Editing a minibinder against a YfiR family protein

The binder covered a mostly helical surface of a YfiR family protein from Thalassobaculum, where aromatic and aliphatic side chains lay among lysines and an arginine. Every structure and outcome here came from computation, and none from an assay.

Target sequence, possibly a single domain: MALASLLATGAVAHPDDDPKAAAVKAAFVYNFAKFATWPARRFLSPSAPVILCVRGDDLEWRALRPLTEKQIGEHPVEVRVLDADMPVDACHIFFSSEFVSGGSLRDALATASRYAVLMVSDMPGFASLGGHIGLVQDHNRLRFQVNLDSVTRTGVKLSSKLLQLAEIVGPASQ

Starting binder, 69 residues: MTEDEILDFLLLSDDPDSLIYKFRILKKNGYDLRERAKEAIRRIKEEGSLSDEEFDEFVKKLEEILESE

This is the structural model for those sequences.
Amino acid sequence: MALASLLATGAVAHPDDDPKAAAVKAAFVYNFAKFATWPARRFLSPSAPVILCVRGDDLEWRALRPLTEKQIGEHPVEVRVLDADMPVDACHIFFSSEFVSGGSLRDALATASRYAVLMVSDMPGFASLGGHIGLVQDHNRLRFQVNLDSVTRTGVKLSSKLLQLAEIVGPASQ
Amino acid sequence: MTEDEILDFLLLSDDPDSLIYKFRILKKNGYDLRERAKEAIRRIKEEGSLSDEEFDEFVKKLEEILESE
């Protein structure tokens, strides 16, 4: 790695991307996975991996990649980078910075409900739009919202310890 | 969420390696971690999961993080 200048050149200076902020988001995602319980059928064995999927730019998957050295209970963490067209059904937890159309989000949420996938995003209004966990930037600090009705439909259960700290949101209307 | 609530959530990890990982991230992001480090040290000692040598290494790593820029 004598010329690892690719990691040093230009990537840190992107106005909308901050490596420190991405690392904090990754820590939140790791904790969401630690405090989630999937239906038993989502694991082939007690030691099968928790599969964390990410779709986004290089900054976000680089922030999440170190989690592959971590465990959740007996489950090792496996990090996968998905192209835009790849299905999320194998994932236990999925992170993306962008769900640019309502149709795309609706399709992803239908898959998530069918296959018990926990959907996380920092897209504005994600949880209010039916996403499961939305990361919200408040000045220089990150917080999160949970759409509990949406999560419940997947069969993924979230710990009361996580829910005590969440802003619980629901659909925009009845 | 208050800053204390954010720190409570992120530092709910129950193992020393995960705590070190998160403390490094939070320190680089400007969080004041002094009181949370004391609490983490107390909790890990009370749990008794580490040998004396492992506990000393855990404390040393945490102190180095707190003193980093």

Each edit was made to the baseline, the best design at that point.

Trial 1. The edit was Y to L at position 31, in a binder loop where the tyrosine lay against target R141. Binding was predicted to weaken sharply. The variant could not be placed reliably, and the edit was dropped. A flat ring may have suited arginine's planar end better than a branched chain did.

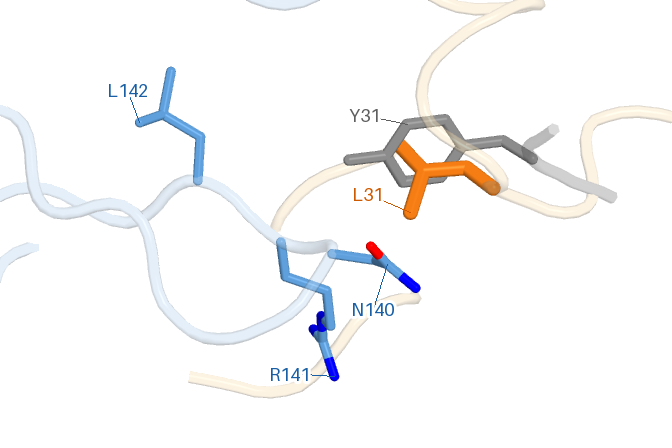
Y to L at position 31 near target N140, R141 and L142, with the old side chain gray, the new one orange and target residues blue. In every panel, a dashed line is a polar contact in that particular model; a bond that most other predictions lack is treated as absent in the text.

Trial 2. Loop residue L12 touched target F35 and K161, and the edit was L to E at position 12. The computed verdict was destabilizing. No dependable pose emerged, and leucine stayed. Glutamate could in principle pair with the lysine, but losing nonpolar cover over F35 probably cost more.

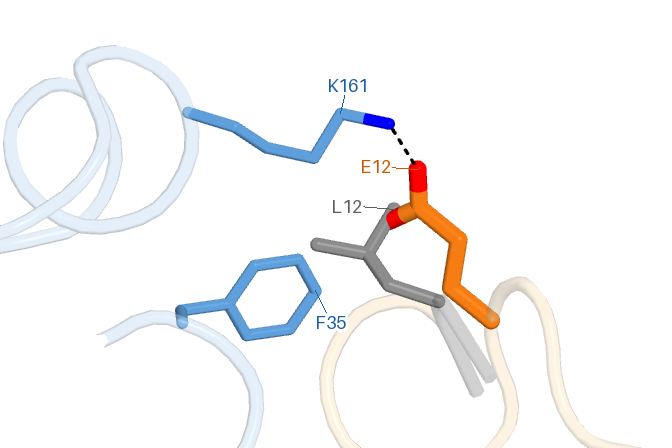
L to E at position 12, beside target F35 and K161.

Trial 3. The edit was K to Y at position 22, in the binder's second helix. The lysine rested on target Y30, hydrogen-bonded to N31 and sat near the like charge of K34. With this change, predicted engagement was enhanced, and the variant became the baseline. The tyrosine packed against target A27, Y30 and N31 and kept the hydrogen bond. Elsewhere, binder S18 gained a hydrogen bond to target K34 while binder D14 lost its salt bridge there. Relief of charge repulsion was a plausible cause of the gain.

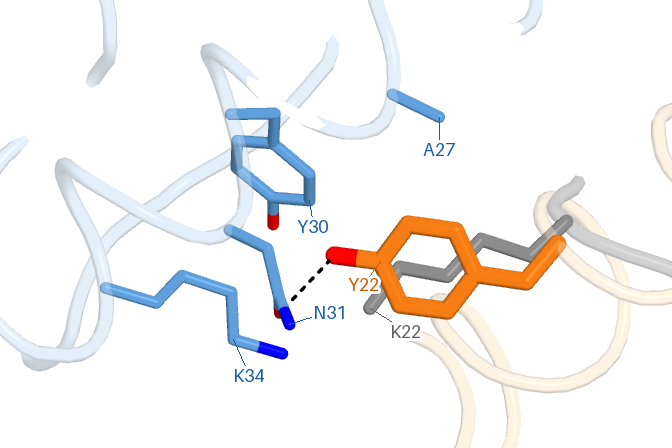
K to Y at position 22, among target A27, Y30, N31 and K34.

Trial 4. The edit was L to E at position 10, where the binder's first helix met target A27, F28 and N31. With glutamate in place, the target was modelled as engaged far worse than by the baseline. The binding position became uncertain, and leucine was kept. Burying a charge against this largely nonpolar patch was probably costly.

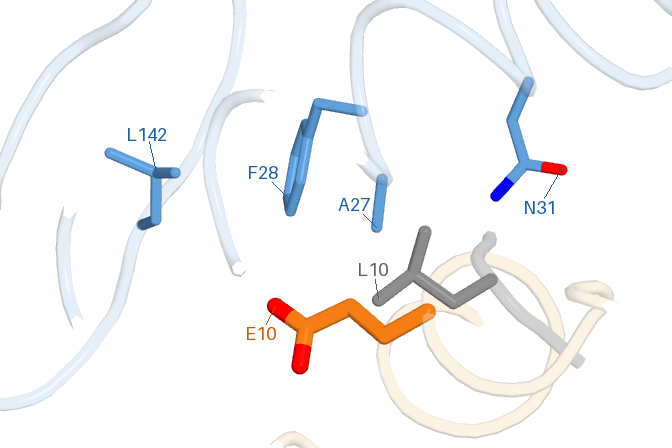
L to E at position 10, with target A27, F28, N31 and L142.

Trial 5. Loop residue S13 hydrogen-bonded to target K34, and the edit was S to Y at position 13. The prediction was much weaker binding, with no trustworthy arrangement of the pair, so serine remained. The ring may have crowded the loop and displaced a well-placed hydroxyl.

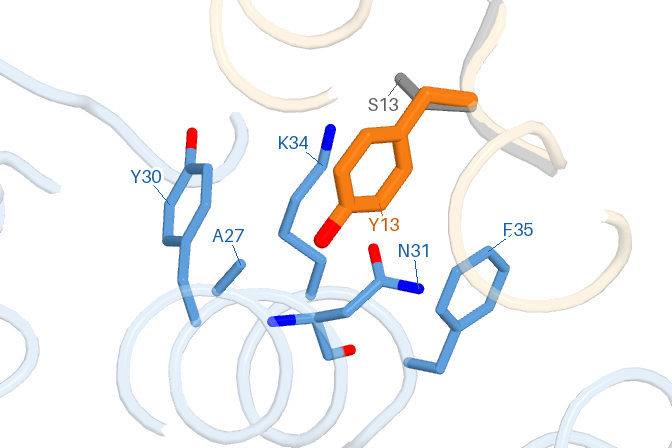
S to Y at position 13, with the variant laid onto the earlier design's pose near target Y30, N31, K34 and F35.

Trial 6. The edit was D to F at position 17, where the aspartate, early in the second helix, only grazed target K70. It was computed to be strongly destabilizing and was discarded. No reliable complex was obtained. So light a contact explained little, though the acid may have complemented nearby lysines or steadied the start of the helix.

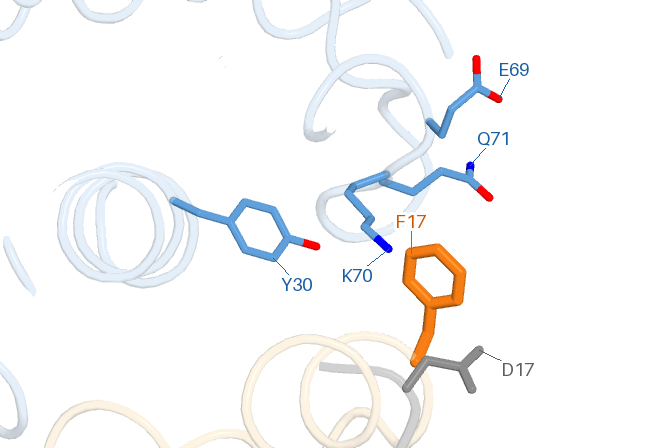
D to F at position 17, near target Y30, E69, K70 and Q71.

Trial 7. The edit was F to H at position 9. This first-helix phenylalanine nestled among target F28, N31, F32, F144, L162 and L165, and its backbone hydrogen-bonded to N31. Predicted engagement was severely impaired. The pose was left in doubt, and the baseline stood. A smaller, polar ring was probably a poor match for this hydrophobic pocket.

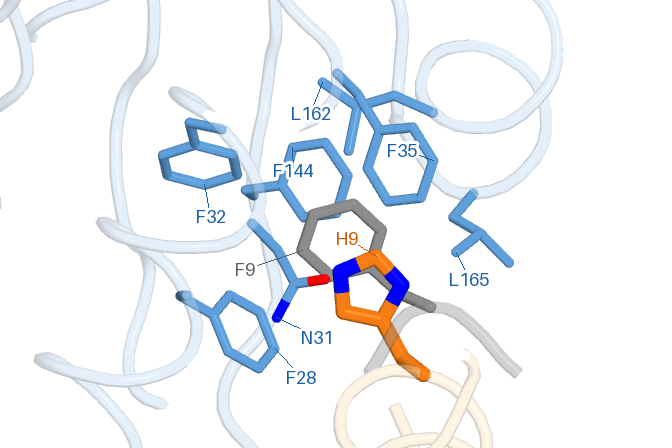
F to H at position 9, among target F28, N31, F32, F144, L162 and L165.

Trial 8. The edit was F to A at position 9, replacing the same pocket residue. With alanine there, the target was predicted to be held far less well than by the baseline. The variant found no convincing placement and was set aside. A methyl group presumably left most of the pocket empty.

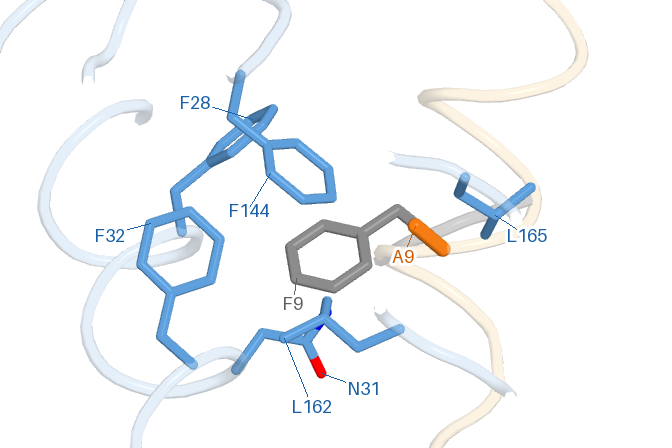
F to A at position 9, facing target F28, F32, F144, L162 and L165.

Trial 9. In the second helix, I25 sat against target A23 and V24, and the edit was I to L at position 25. Binding was expected to fall steeply. The complex could not be modelled with confidence, and isoleucine stayed. Since the two residues matched in size and nonpolar character, branching shape probably mattered against these small target side chains.

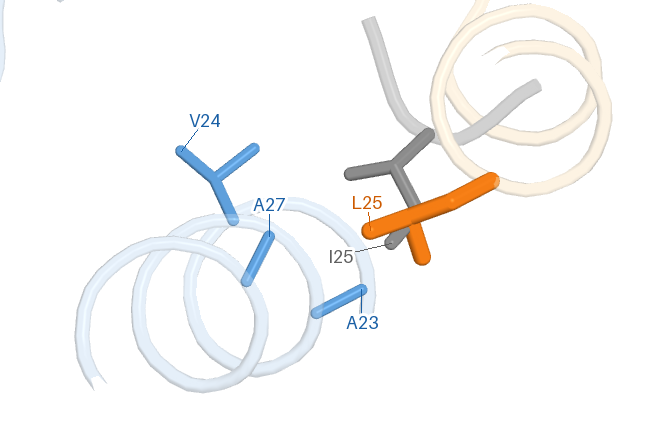
I to L at position 25, beside target A23, V24 and A27.

Trial 10. The edit was D to S at position 15, a loop aspartate in marginal contact with target K34. The computed effect was heavily destabilizing. No firm pose resulted, and the edit was not kept. Even loosely paired, the negative charge may have offset the lysine or helped shape the loop.

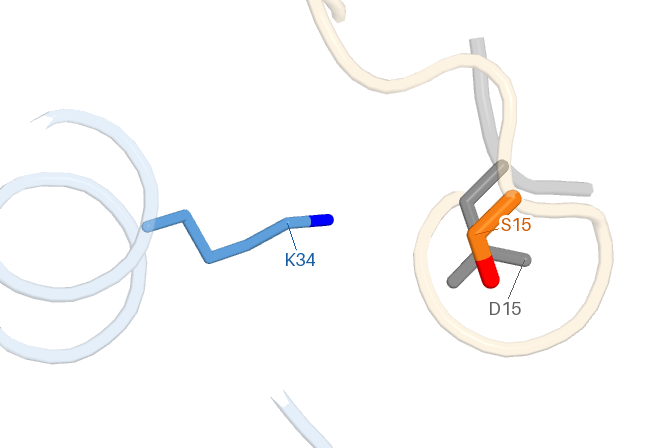
D to S at position 15, near target K34.

Trial 11. Second-helix residue S18 hydrogen-bonded to target Y30 and K34, and the edit was S to E at position 18. The change was predicted to impair engagement badly. The binder's placement became unreliable, and serine was retained. Despite its complementary charge, glutamate was perhaps too long for a space that suited a short hydroxyl side chain.

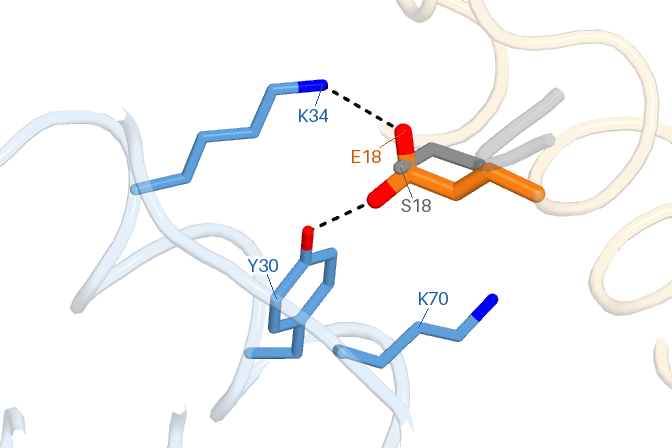
S to E at position 18, with target Y30, K34 and K70.

Trial 12. The edit was E to Q at position 5, where the first-helix glutamate just brushed target L165. With glutamine in place, modelled engagement was better than the baseline's, and the edit was carried forward. The new side chain had no lasting contact with the target, so contacts did not explain the gain. Removing a charge from this very acidic stretch of the binder may have helped.

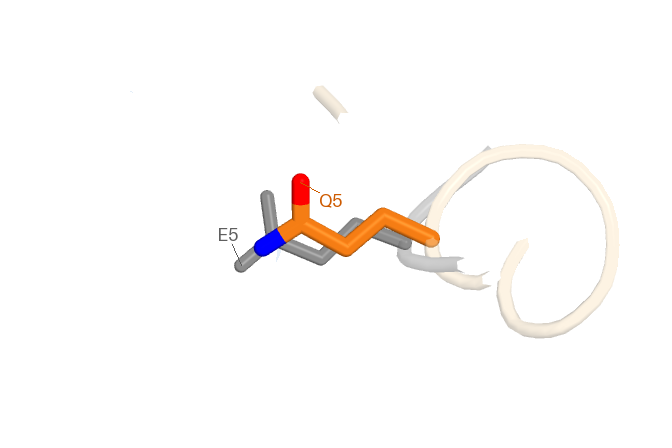
E to Q at position 5, with no target residue close enough to be drawn.

Trial 13. The edit was F to L at position 9, where phenylalanine still occupied the pocket lined by target F28, F32, F144, L162 and L165. Predicted binding weakened greatly. No credible pose was found, and phenylalanine stayed. Taken with histidine and alanine, this suggested that the pocket needed a large, flat, nonpolar ring, and that hydrophobicity alone was insufficient.

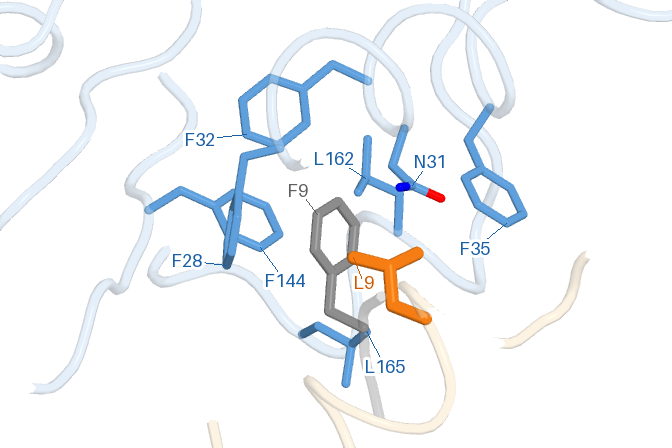
F to L at position 9, among target F28, F32, F144, L162 and L165.

Trial 14. Near the binder's N terminus, T2 made glancing contact with target R141, and the edit was T to S at position 2. The computed verdict was stabilizing, and this variant became the baseline. Serine touched R141 just as lightly, while binder I6 lost its contact with that arginine. Neither observation accounted for the improvement.

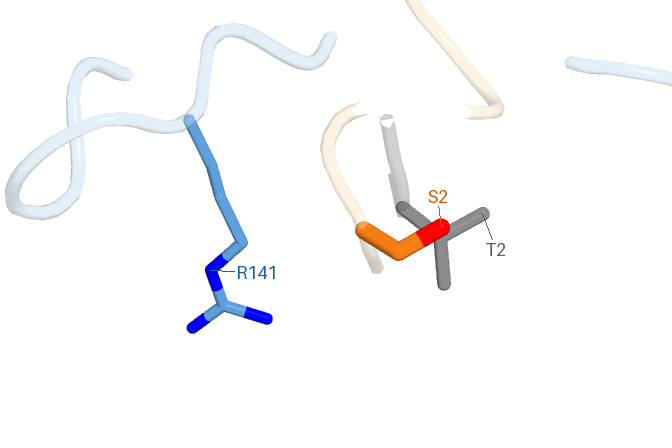
T to S at position 2, near target R141.

Trial 15. The edit was D to F at position 8, where the first-helix aspartate leaned on target L165. Engagement was predicted to suffer greatly. The variant had no well-defined pose and was dropped. Phenylalanine would ordinarily suit a leucine neighbour, so the contact offered no explanation, though the ring may have crowded the pocket's rim.

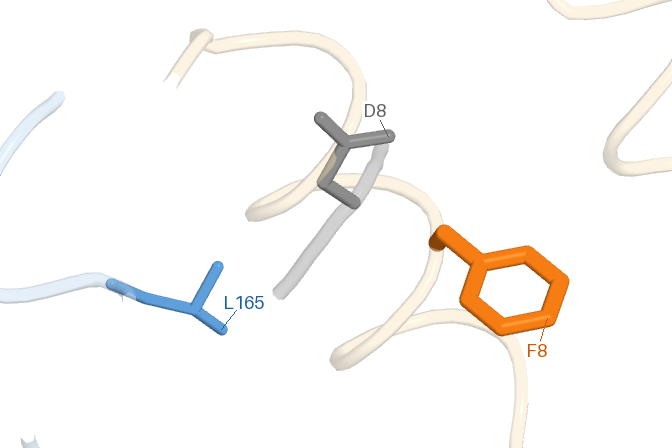
D to F at position 8, beside target L165.

Trial 16. The edit was Y to S at position 22, where the tyrosine lay against target A27, Y30 and N31 and hydrogen-bonded to N31. With serine in place, the target was predicted to be engaged better than by the baseline, and the edit was kept. Serine scarcely reached N31, and binder F9 lost its backbone hydrogen bond to that residue. The ring thus seemed dispensable. Both replacements avoided a positive charge near target K34, but the contacts did not show why serine did better.

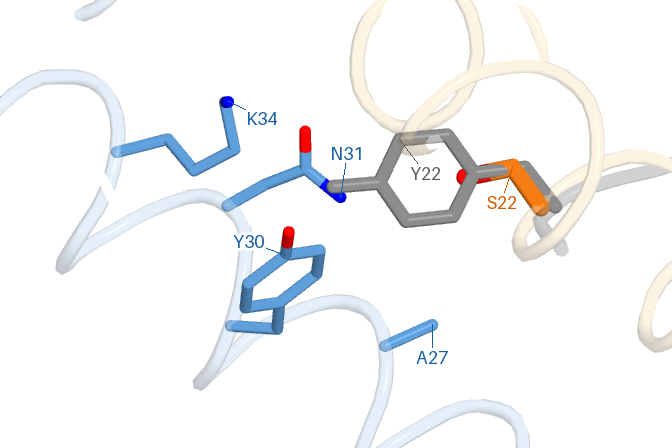
Y to S at position 22, with target A27, Y30, N31 and K34.

The best design combined T to S at position 2, E to Q at position 5 and a net change of K to S at position 22. It was predicted to bind far better than the start, with a confidently modelled interface.

Final binder: MSEDQILDFLLLSDDPDSLIYSFRILKKNGYDLRERAKEAIRRIKEEGSLSDEEFDEFVKKLEEILESE

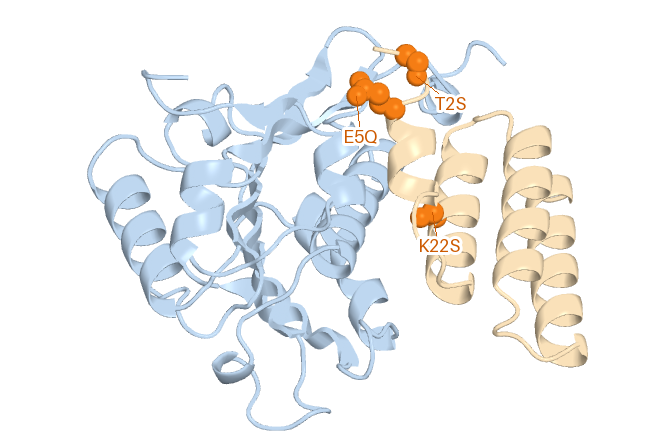
The whole final complex, with the target pale blue, the binder pale orange and side chains that differ from the start as orange spheres.

Against this target, the predictions favored a hydrophobic core built on binder F9, seated among target F28, F32, F144, L162 and L165. Around it, they favored binder L10 on target A27 and F28, binder L12 on target F35 and K161, and binder I25 on target A23 and V24. Binder I6, Y21 and N29 also contributed contacts but were never varied.

Near target K34, the predictions favored serines at binder positions 13, 18 and 22 and aspartate at 15, which formed a salt bridge with it in the final model. They also favored S2 and Q5 and keeping D8, D17 and Y31, for less clear reasons. The changes to avoid were smaller or more polar residues at 9, acids at 10, 12 or 18, leucine at 25 or 31, lysine at 22, and bulky rings at 8, 13 or 17.